User: How can a nanobody grip a site made mostly of small nonpolar side chains and exposed backbone, with charges scattered around it? The target is sex-regulated protein janus-A from Ditrysia.

Target sequence: MASAANVPVVDIDPEGVFKYILINLYDKNRSESEPQKVLVRGYKRCNYHSDIFDEVQAKLSPLDCEPLGGGRISHDAENKKIHIYGYSQGYGKADHEITAKLVKEAYPAYTITISDEGLPPPPACPCK

Starting nanobody: EVQLVESGGGLVQAGGSLRLSCVASGIDISNLHMAWYRQPPGNERDWVATIIYGLPQYADSVKGRFTVSRDNAKNTLYLQMNSLEPEDTATYYCWDIDNQIWGQGTLVTVSS

Predicted complex (target, then binder):
């Protein structure tokens, strides 16, 4: 049965610097209810934040996905460090404190840091 | 309903081995971040090991002695514990990171 319970919260590349997005995930039967999960997704193979969202939404269909903002992740697996920063032109700046909390739960041995310096929140237009 | 049920705990002499099991029901754990935590008597829960897909991470205190693995066909997470020390005495818990669900725990007592 398709279910948000089978969807990992954090799925990011194991090494490197890449774009990421923060996503609300809803069950297929969602109406006005709260999201089931907040997801972190980031992949070097995706050139744009919208590429990440499109890939995730297609993979998780028919579950509903809503982007909450984006940024970048620097994943240094050798030194067990993750740095979370930046923003998405189209989706805006994600709340990196939320991302850091979720990532820390998935990577308990890591040092997780954030940089909240960035541009003002972007317009509502989701640019590619 | 999602449940995690640990088993395999018991009394063991220092230097011995045990294998803990965590059987999951109500979810498919094959793509989830699963972890082992332990709570020594009178202390807080400490992280032991995490696995996603086939990539384990370990606390420094257990590296080289403990191995986390999973059998997706049985929907079961394992913790192989070798070279046990009295300091490993604790209740061991299975933790589903992605759904925030704890198992009931299984007690491991290591005597000298």
């Amino acid at each position: 049965m398709a279910s948000a319970a089978n969807v990992p919260v954090v799925d990011i590349d194991p090494e490197g610097v890449f774009k990421y997005i923060l996503i609300n995930l809803y069950d297929k039967n969602r109406s006005e209810s709260e999201p089931q999960k907040v997801l972190v997704r980031g992949y070097k193979r995706c050139n744009y934040h919208s590429d990440i969202f499109d890939e995730v939404q297609a993979k998780l269909s028919p579950l509903d996905c809503e982007p909450l903002g984006g940024g970048r992740i620097s994943h240094d697996a050798e030194n067990k460090k993750i740095h979370i920063y930046g923003y998405s032109q189209g989706y805006g700046k994600a709340d990196h404190e939320i991302t850091a909390k979720l990532v820390k739960e998935a990577y308990p041995a890591y040092t997780i840091t954030i940089s909240d310096e960035g541009l003002p929140p972007p317009p509502a237009c989701p640019c590619k | 309903e999602v449940q995690l049920v640990e088993s395999g705990g018991g009394l063991v002499q220092a230097g011995g081995s045990l294998r803990l099991s965590c059987v999951a029901s109500g979810i498919d754990i094959s793509n989830l971040h699963m972890a082992w935590y332990r709570q020594p008597p009178g202390n807080e829960r400490d992280w032991v090991a995490t696995i996603i897909y086939g990539l384990p991470q370990y606390a420094d205190s257990v590296k080289g002695r403990f191995t986390v693995s999973r059998d997706n066909a049985k929907n079961t997470l394992y913790l192989q514990m070798n070279s046990l020390e009295p300091e490993d005495t604790a209740t061991y818990y299975c933790w589903d990171i992605d759904n925030q669900i704890w198992g009931q725990g299984t007690l491991v007592t290591v005597s000298s």

Expert: It has to fit shallow surfaces while satisfying the polar groups it covers. Here CDR1 and CDR3 meet the target's N-terminal stretch and the helical turn at Glu105 and Ala106, while framework Trp47 rests on target Pro108 and Ala109.

All structures and binding effects here are computed, not measured. Numbering runs sequentially along each chain. Changes are always in the nanobody, and the parent is the best design so far.

User: In CDR1, Leu32 packs against target Asn6 and Pro8. In CDR3, Asp98 lies on target Pro8 and Val9, hydrogen-bonds to Val9's backbone, and bonds to target Lys37 through its own backbone. Is Leu32Met+Asp98Asn predicted to bind worse?

Expert: Yes, much worse. No reliable complex emerges. Methionine is more flexible and asparagine drops the charge, so either could be responsible.

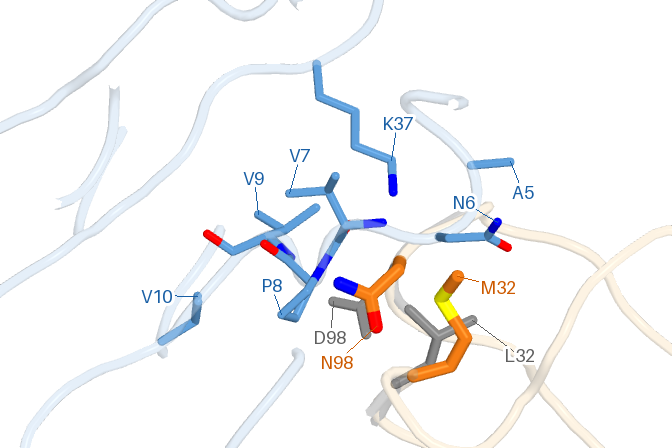
Asp98Asn and Leu32Met overlaid on the parent's pose near target Pro8, Val9 and Lys37, with old side chains gray, new ones orange and target residues blue. Each close-up shows one of several predicted models, with close polar atoms joined by dashes; the text counts only contacts that most of the models share.

User: Asn31 grazes target Pro8, beside Leu32. Is predicted binding stronger or weaker for Asn31Tyr+Leu32Asn?

Expert: Far weaker, with no dependable placement. Polar asparagine may suit the proline ring poorly, or tyrosine may crowd the loop.

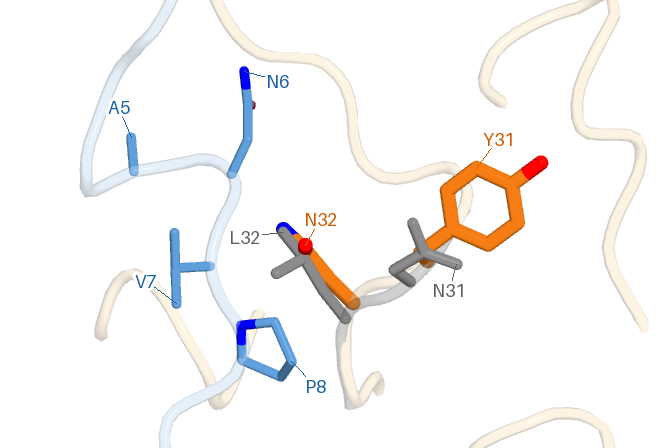
Asn31Tyr and Leu32Asn on the parent's pose, by target Asn6 and Pro8.

User: In CDR2, Tyr53 brushes target Asp11, while Gly54 and Leu55 make no lasting contact. Does Tyr53Pro+Gly54Thr+Leu55Ile improve, impair or maintain predicted binding?

Expert: It likely maintains it. None of the new residues engages steadily. Binder His33 gains a hydrogen bond to target Val10's backbone and Ile52 packs on target Tyr107, without evident benefit.

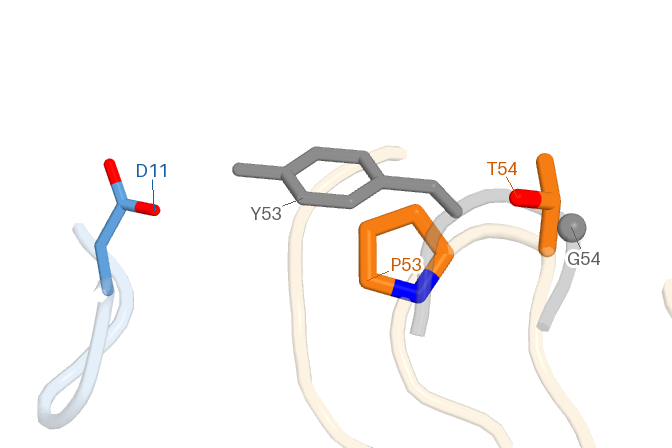
Tyr53Pro and Gly54Thr near target Asp11.

User: Ile97 in CDR3 leans on target Glu105. Keep, cut or indifferent on Tyr53Phe+Ile97Met+Asp98Gln?

Expert: Cut; predicted binding falls sharply and the docking is uncertain. Position 53 has already tolerated proline, so suspicion falls on CDR3.

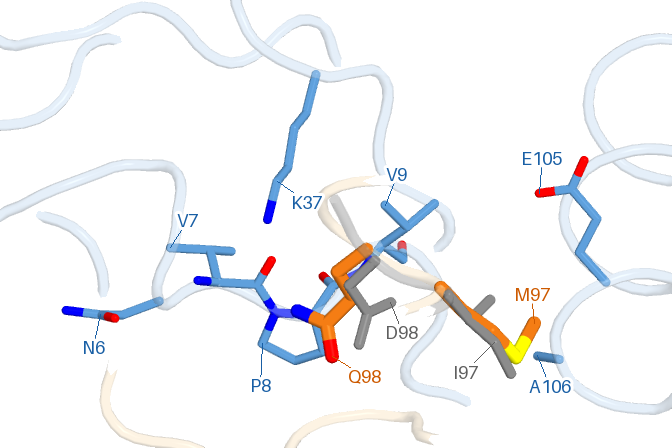
Asp98Gln and Ile97Met on the parent's pose, by target Val9, Lys37 and Glu105.

User: The backbone of Asp28, in CDR1, hydrogen-bonds to target Asn6. Should Asp28Asn+Leu32Gln+Asp98Phe bind worse?

Expert: Yes, far worse in the prediction, which finds no convincing arrangement. Phenylalanine's side chain cannot hydrogen-bond to target Val9, and glutamine makes a packing position polar; both may contribute.

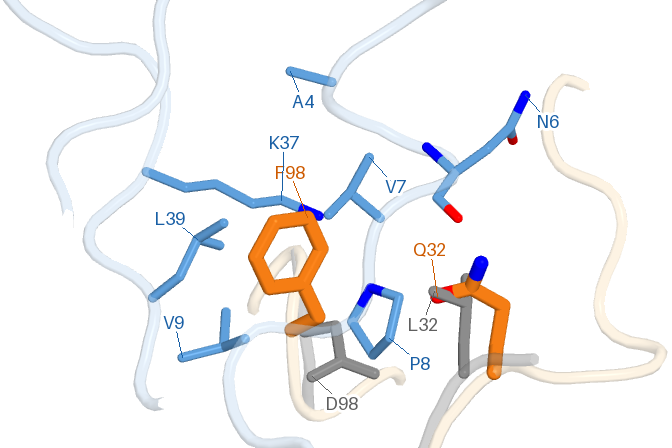
Asp98Phe and Leu32Gln on the parent's pose, by target Asn6, Pro8 and Val9.

User: Ile27 in CDR1 just reaches target Ala5 and Asn6. Stronger or weaker with Ile27Met+Asp98Val?

Expert: Much weaker, as modelled, with no trustworthy pose. Valine could leave target Val9's backbone without a partner, though methionine may also disturb CDR1.

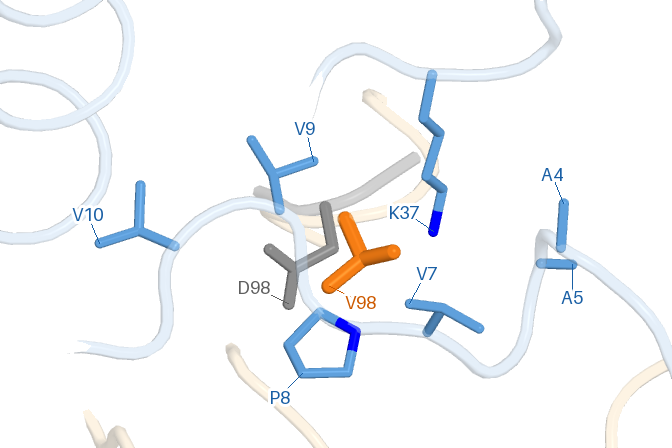
Asp98Val on the parent's pose, by target Pro8, Val9 and Lys37.

User: Gln100 in CDR3 hydrogen-bonds to target Glu105, and Leu55 has no steady partner. What is your estimate for Leu55Ile+Gln100Lys?

Expert: Predicted binding holds about level. Lys100 forms a salt bridge with target Glu105, and Ile55 stays unengaged. The cost of taking the charges out of water may offset their attraction.

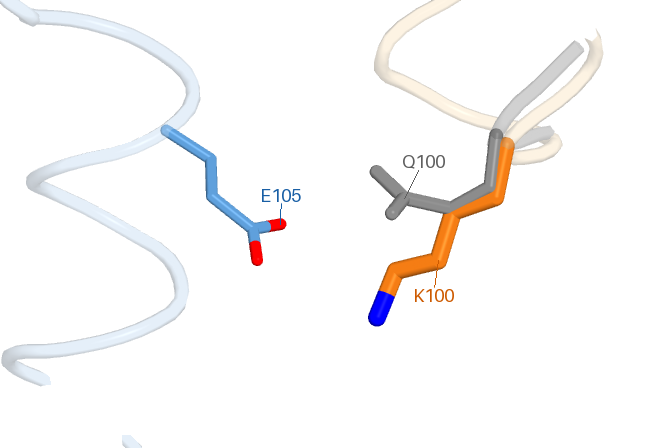
Gln100Lys beside target Glu105.

User: What is the call on Asp28Glu+Ile97Thr, at the contacts with target Asn6 and Glu105?

Expert: Cut; computed binding is far poorer and no clear pose appears. Asp98 is intact, so other positions matter too. Threonine offers less nonpolar surface, while the longer glutamate might reshape CDR1.

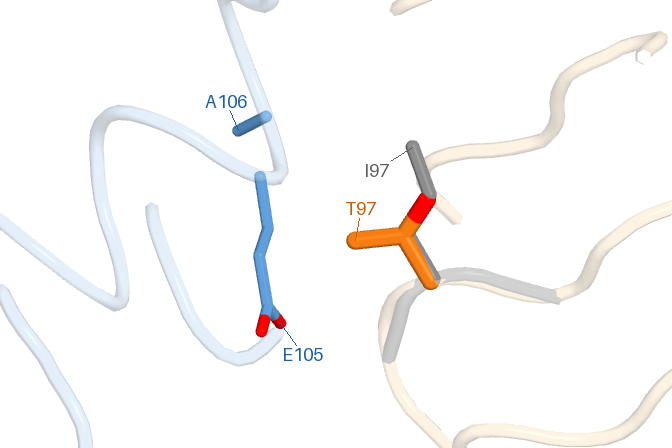
Ile97Thr on the parent's pose, by target Glu105 and Ala106.

User: Ile27Met+Asn31Val+Asp98Gln alters two light CDR1 contacts and the link to target Val9. Is it going to bind worse?

Expert: Yes, the prediction is much worse, without a settled complex. Glutamine may be too long for aspartate's place, but the CDR1 changes cloud the attribution.

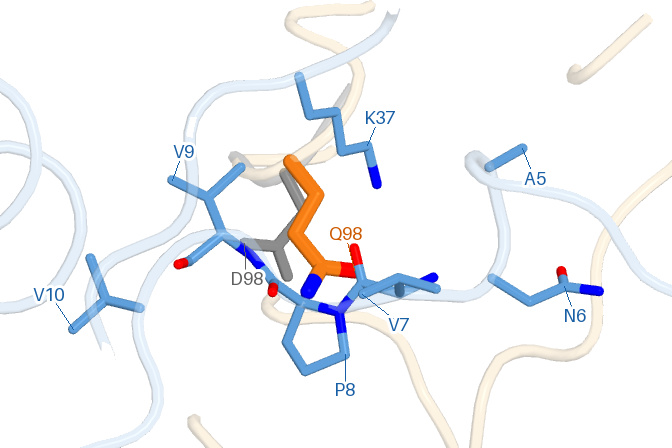
Asp98Gln on the parent's pose, by target Pro8, Val9 and Lys37.

User: Asn99 in CDR3 packs on target Ala5 and hydrogen-bonds to its backbone and to target Lys37. Stronger or weaker for Asp98Ser+Asn99Phe?

Expert: Far weaker by prediction, with the placement unresolved. Serine has less reach and phenylalanine lacks an amide, which probably dismantles much of this polar network.

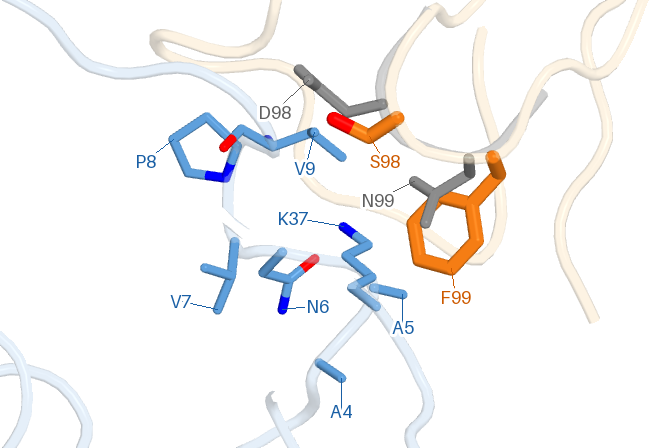
Asp98Ser and Asn99Phe on the parent's pose, by target Ala5, Val9 and Lys37.

User: Ile52 and Tyr53 only skim target Val10 and Asp11, and Gly54 is free. Does Ile52Thr+Tyr53Pro+Gly54Thr improve, impair or maintain binding?

Expert: It improves predicted binding and becomes the parent. Thr52 lightly touches target Ala106, while Pro53 and Thr54 make no steady contact. The gains lie elsewhere: binder Ile27 packs on target Ala5, Thr50 packs on target Pro108, and Gln57 hydrogen-bonds to target Ala109's backbone. Smaller threonine may let the nanobody settle closer, although no variant tests it alone.

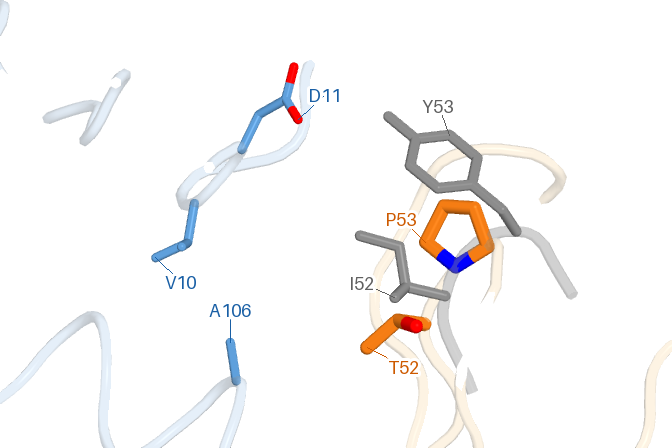
Ile52Thr and Tyr53Pro near target Val10, Asp11 and Ala106.

User: In this parent, Leu32 and Asp98 still flank target Pro8. Keep or cut Leu32Arg+Asp98Gln?

Expert: Cut; modelled binding drops steeply, leaving no credible pose. Both side chains grow longer, and arginine brings charge to a packing site, so either may fit badly.

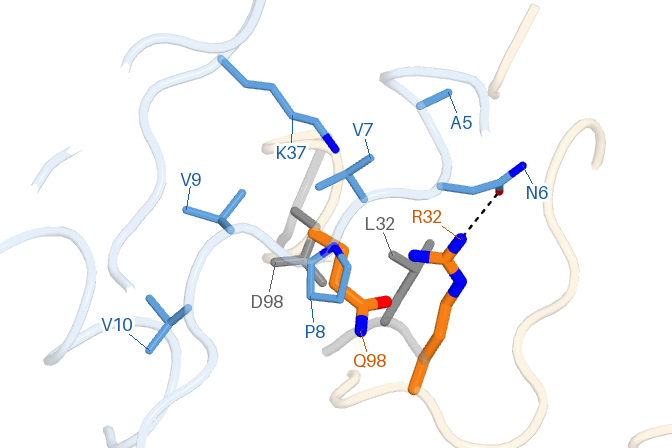
Asp98Gln and Leu32Arg on the parent's pose, by target Asn6, Pro8 and Val9.

User: Does Asp28Ser+Ile97His, again facing target Asn6 and Glu105, bind worse?

Expert: Yes, it is predicted to be far worse. Yet Ser28 retains the backbone bond, and His97 both packs on and hydrogen-bonds to target Glu105. Binder Leu32 loses its packing on target Pro8, which suggests a shifted fit but may not explain so large a drop.

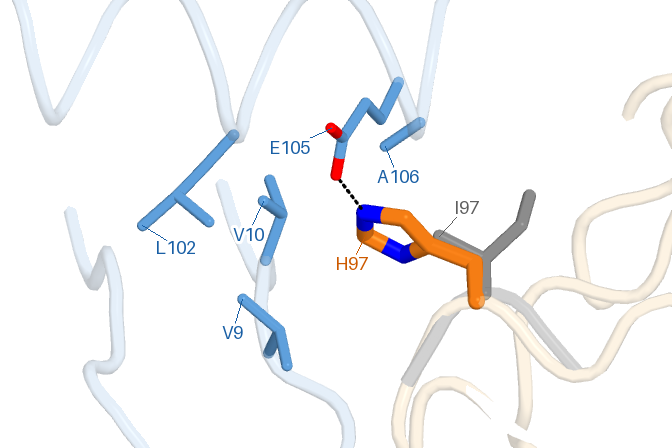
Ile97His near target Glu105 and Ala106.

User: Asp28Glu+Asp98Glu+Gln100Asn changes side-chain lengths opposite target Asn6, Val9 and Glu105. Stronger or weaker?

Expert: Much weaker in the model, with no firm docking. Every functional group is preserved, so geometry apparently matters at one or more of these positions.

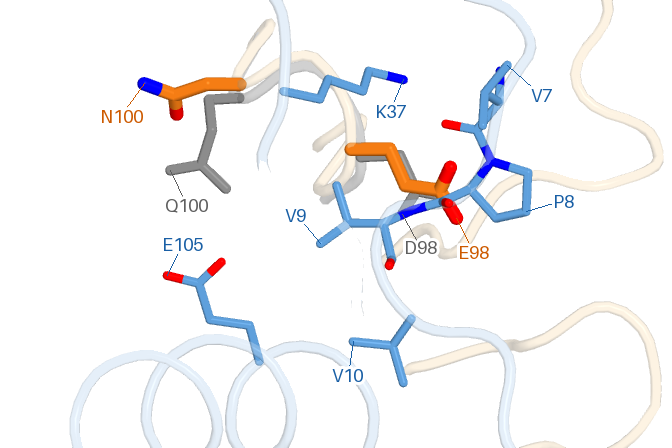
Asp98Glu and Gln100Asn on the parent's pose, by target Val9, Lys37 and Glu105.

User: How do you rate Asp28Gly+Asn99Tyr, where the parent bonds to target Asn6, Ala5 and Lys37?

Expert: It likely impairs binding severely, and the predicted pose is unreliable. Glycine may loosen CDR1, and tyrosine may be too bulky for asparagine's place.

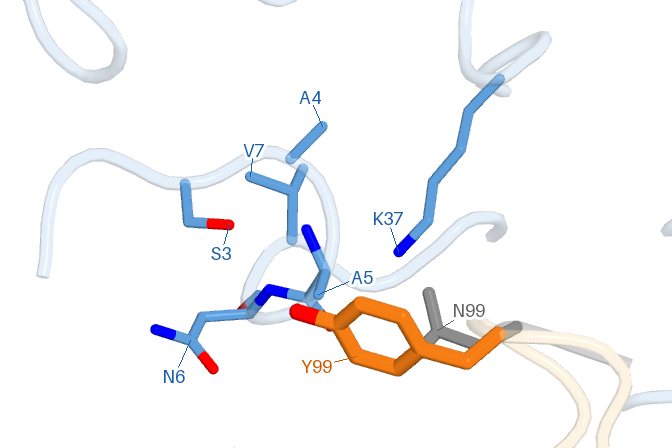
Asn99Tyr on the parent's pose, by target Ala5 and Lys37.

User: Thr50 in CDR2 rests on target Pro108, and Asp98 still holds target Val9. Your call on Thr50Val+Asp98Thr?

Expert: Cut; expected binding is far worse, with no well-defined complex. Valine roughly preserves threonine's shape, making the loss of aspartate the likelier cause.

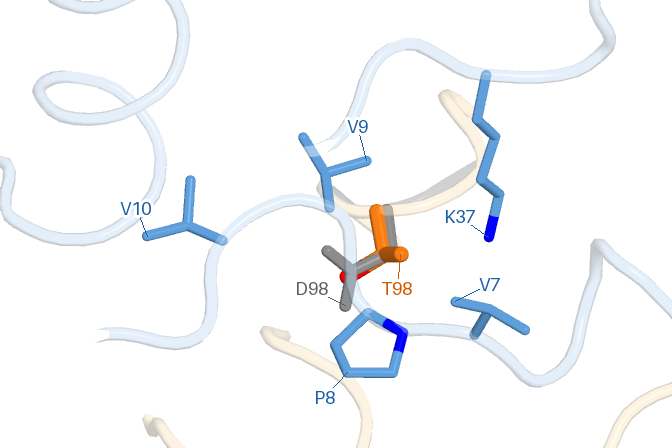
Asp98Thr on the parent's pose, by target Pro8, Val9 and Lys37.

User: His33 in CDR1 packs on target Ala106, and Leu55 remains unengaged. Is His33Asn+Leu55Ile going to bind worse?

Expert: No, it is predicted to bind far better, and both changes are kept. Asn33 retains the packing and hydrogen-bonds to target Val10's backbone, while Ile55 packs on target Tyr107. Binder Leu32 now reaches target Val7, and Thr52 packs on target Ala106 and Tyr107.

The compact amide may allow a closer fit. However, His33 made a bond to that backbone in an earlier, neutral variant, and Ile55 is newly engaged, so neither change earns sole credit.

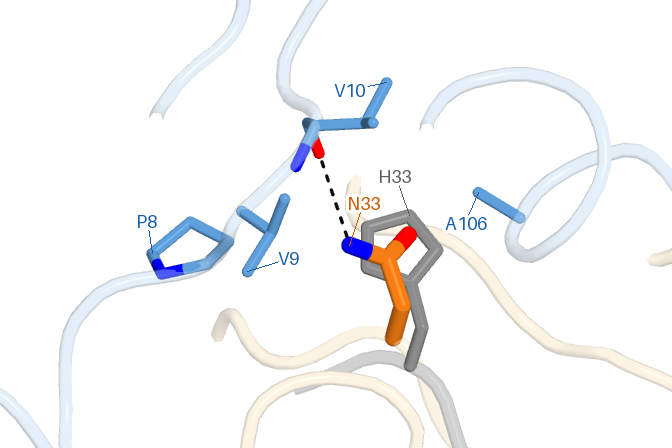
His33Asn near target Val10 and Ala106.

User: Which design is best overall?

Expert: This last one, carrying His33Asn+Ile52Thr+Tyr53Pro+Gly54Thr+Leu55Ile. It has a confidently modelled interface and far better predicted binding than the start.

Final nanobody: EVQLVESGGGLVQAGGSLRLSCVASGIDISNLNMAWYRQPPGNERDWVATITPTIPQYADSVKGRFTVSRDNAKNTLYLQMNSLEPEDTATYYCWDIDNQIWGQGTLVTVSS

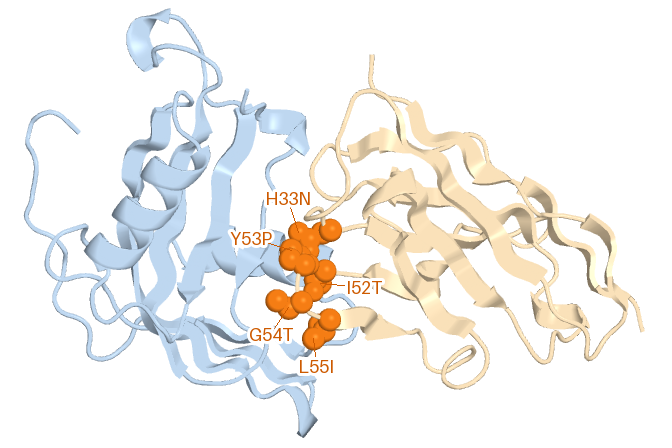
The final complex, with the target pale blue, the nanobody pale orange and changed side chains as orange spheres.

User: What does this target want from a binder?

Expert: The predictions favor preserving the grip on its N-terminal stretch: nonpolar Leu32 against target Pro8, and short, polar Asp98 and Asn99 bonding to target backbone and Lys37. They also favor retaining Asp28, and Ile97 against target Glu105. Every variant altering these positions fares far worse, though always with accompanying changes.

Beside that core, they favor a small amide at 33 and compact CDR2 side chains. In the final model, Thr52 and Ile55 pack on target Tyr107, Pro53 on target Pro8 and Asp11, and Thr54 on target Pro14. Trp47 and Thr50 cover target Pro108, and Gln57 bonds to the nearby target backbone.

The predictions argue against polar residues at 32, aromatic rings at 99 and even conservative replacements of Asp98, and show no clear gain from a salt bridge to target Glu105.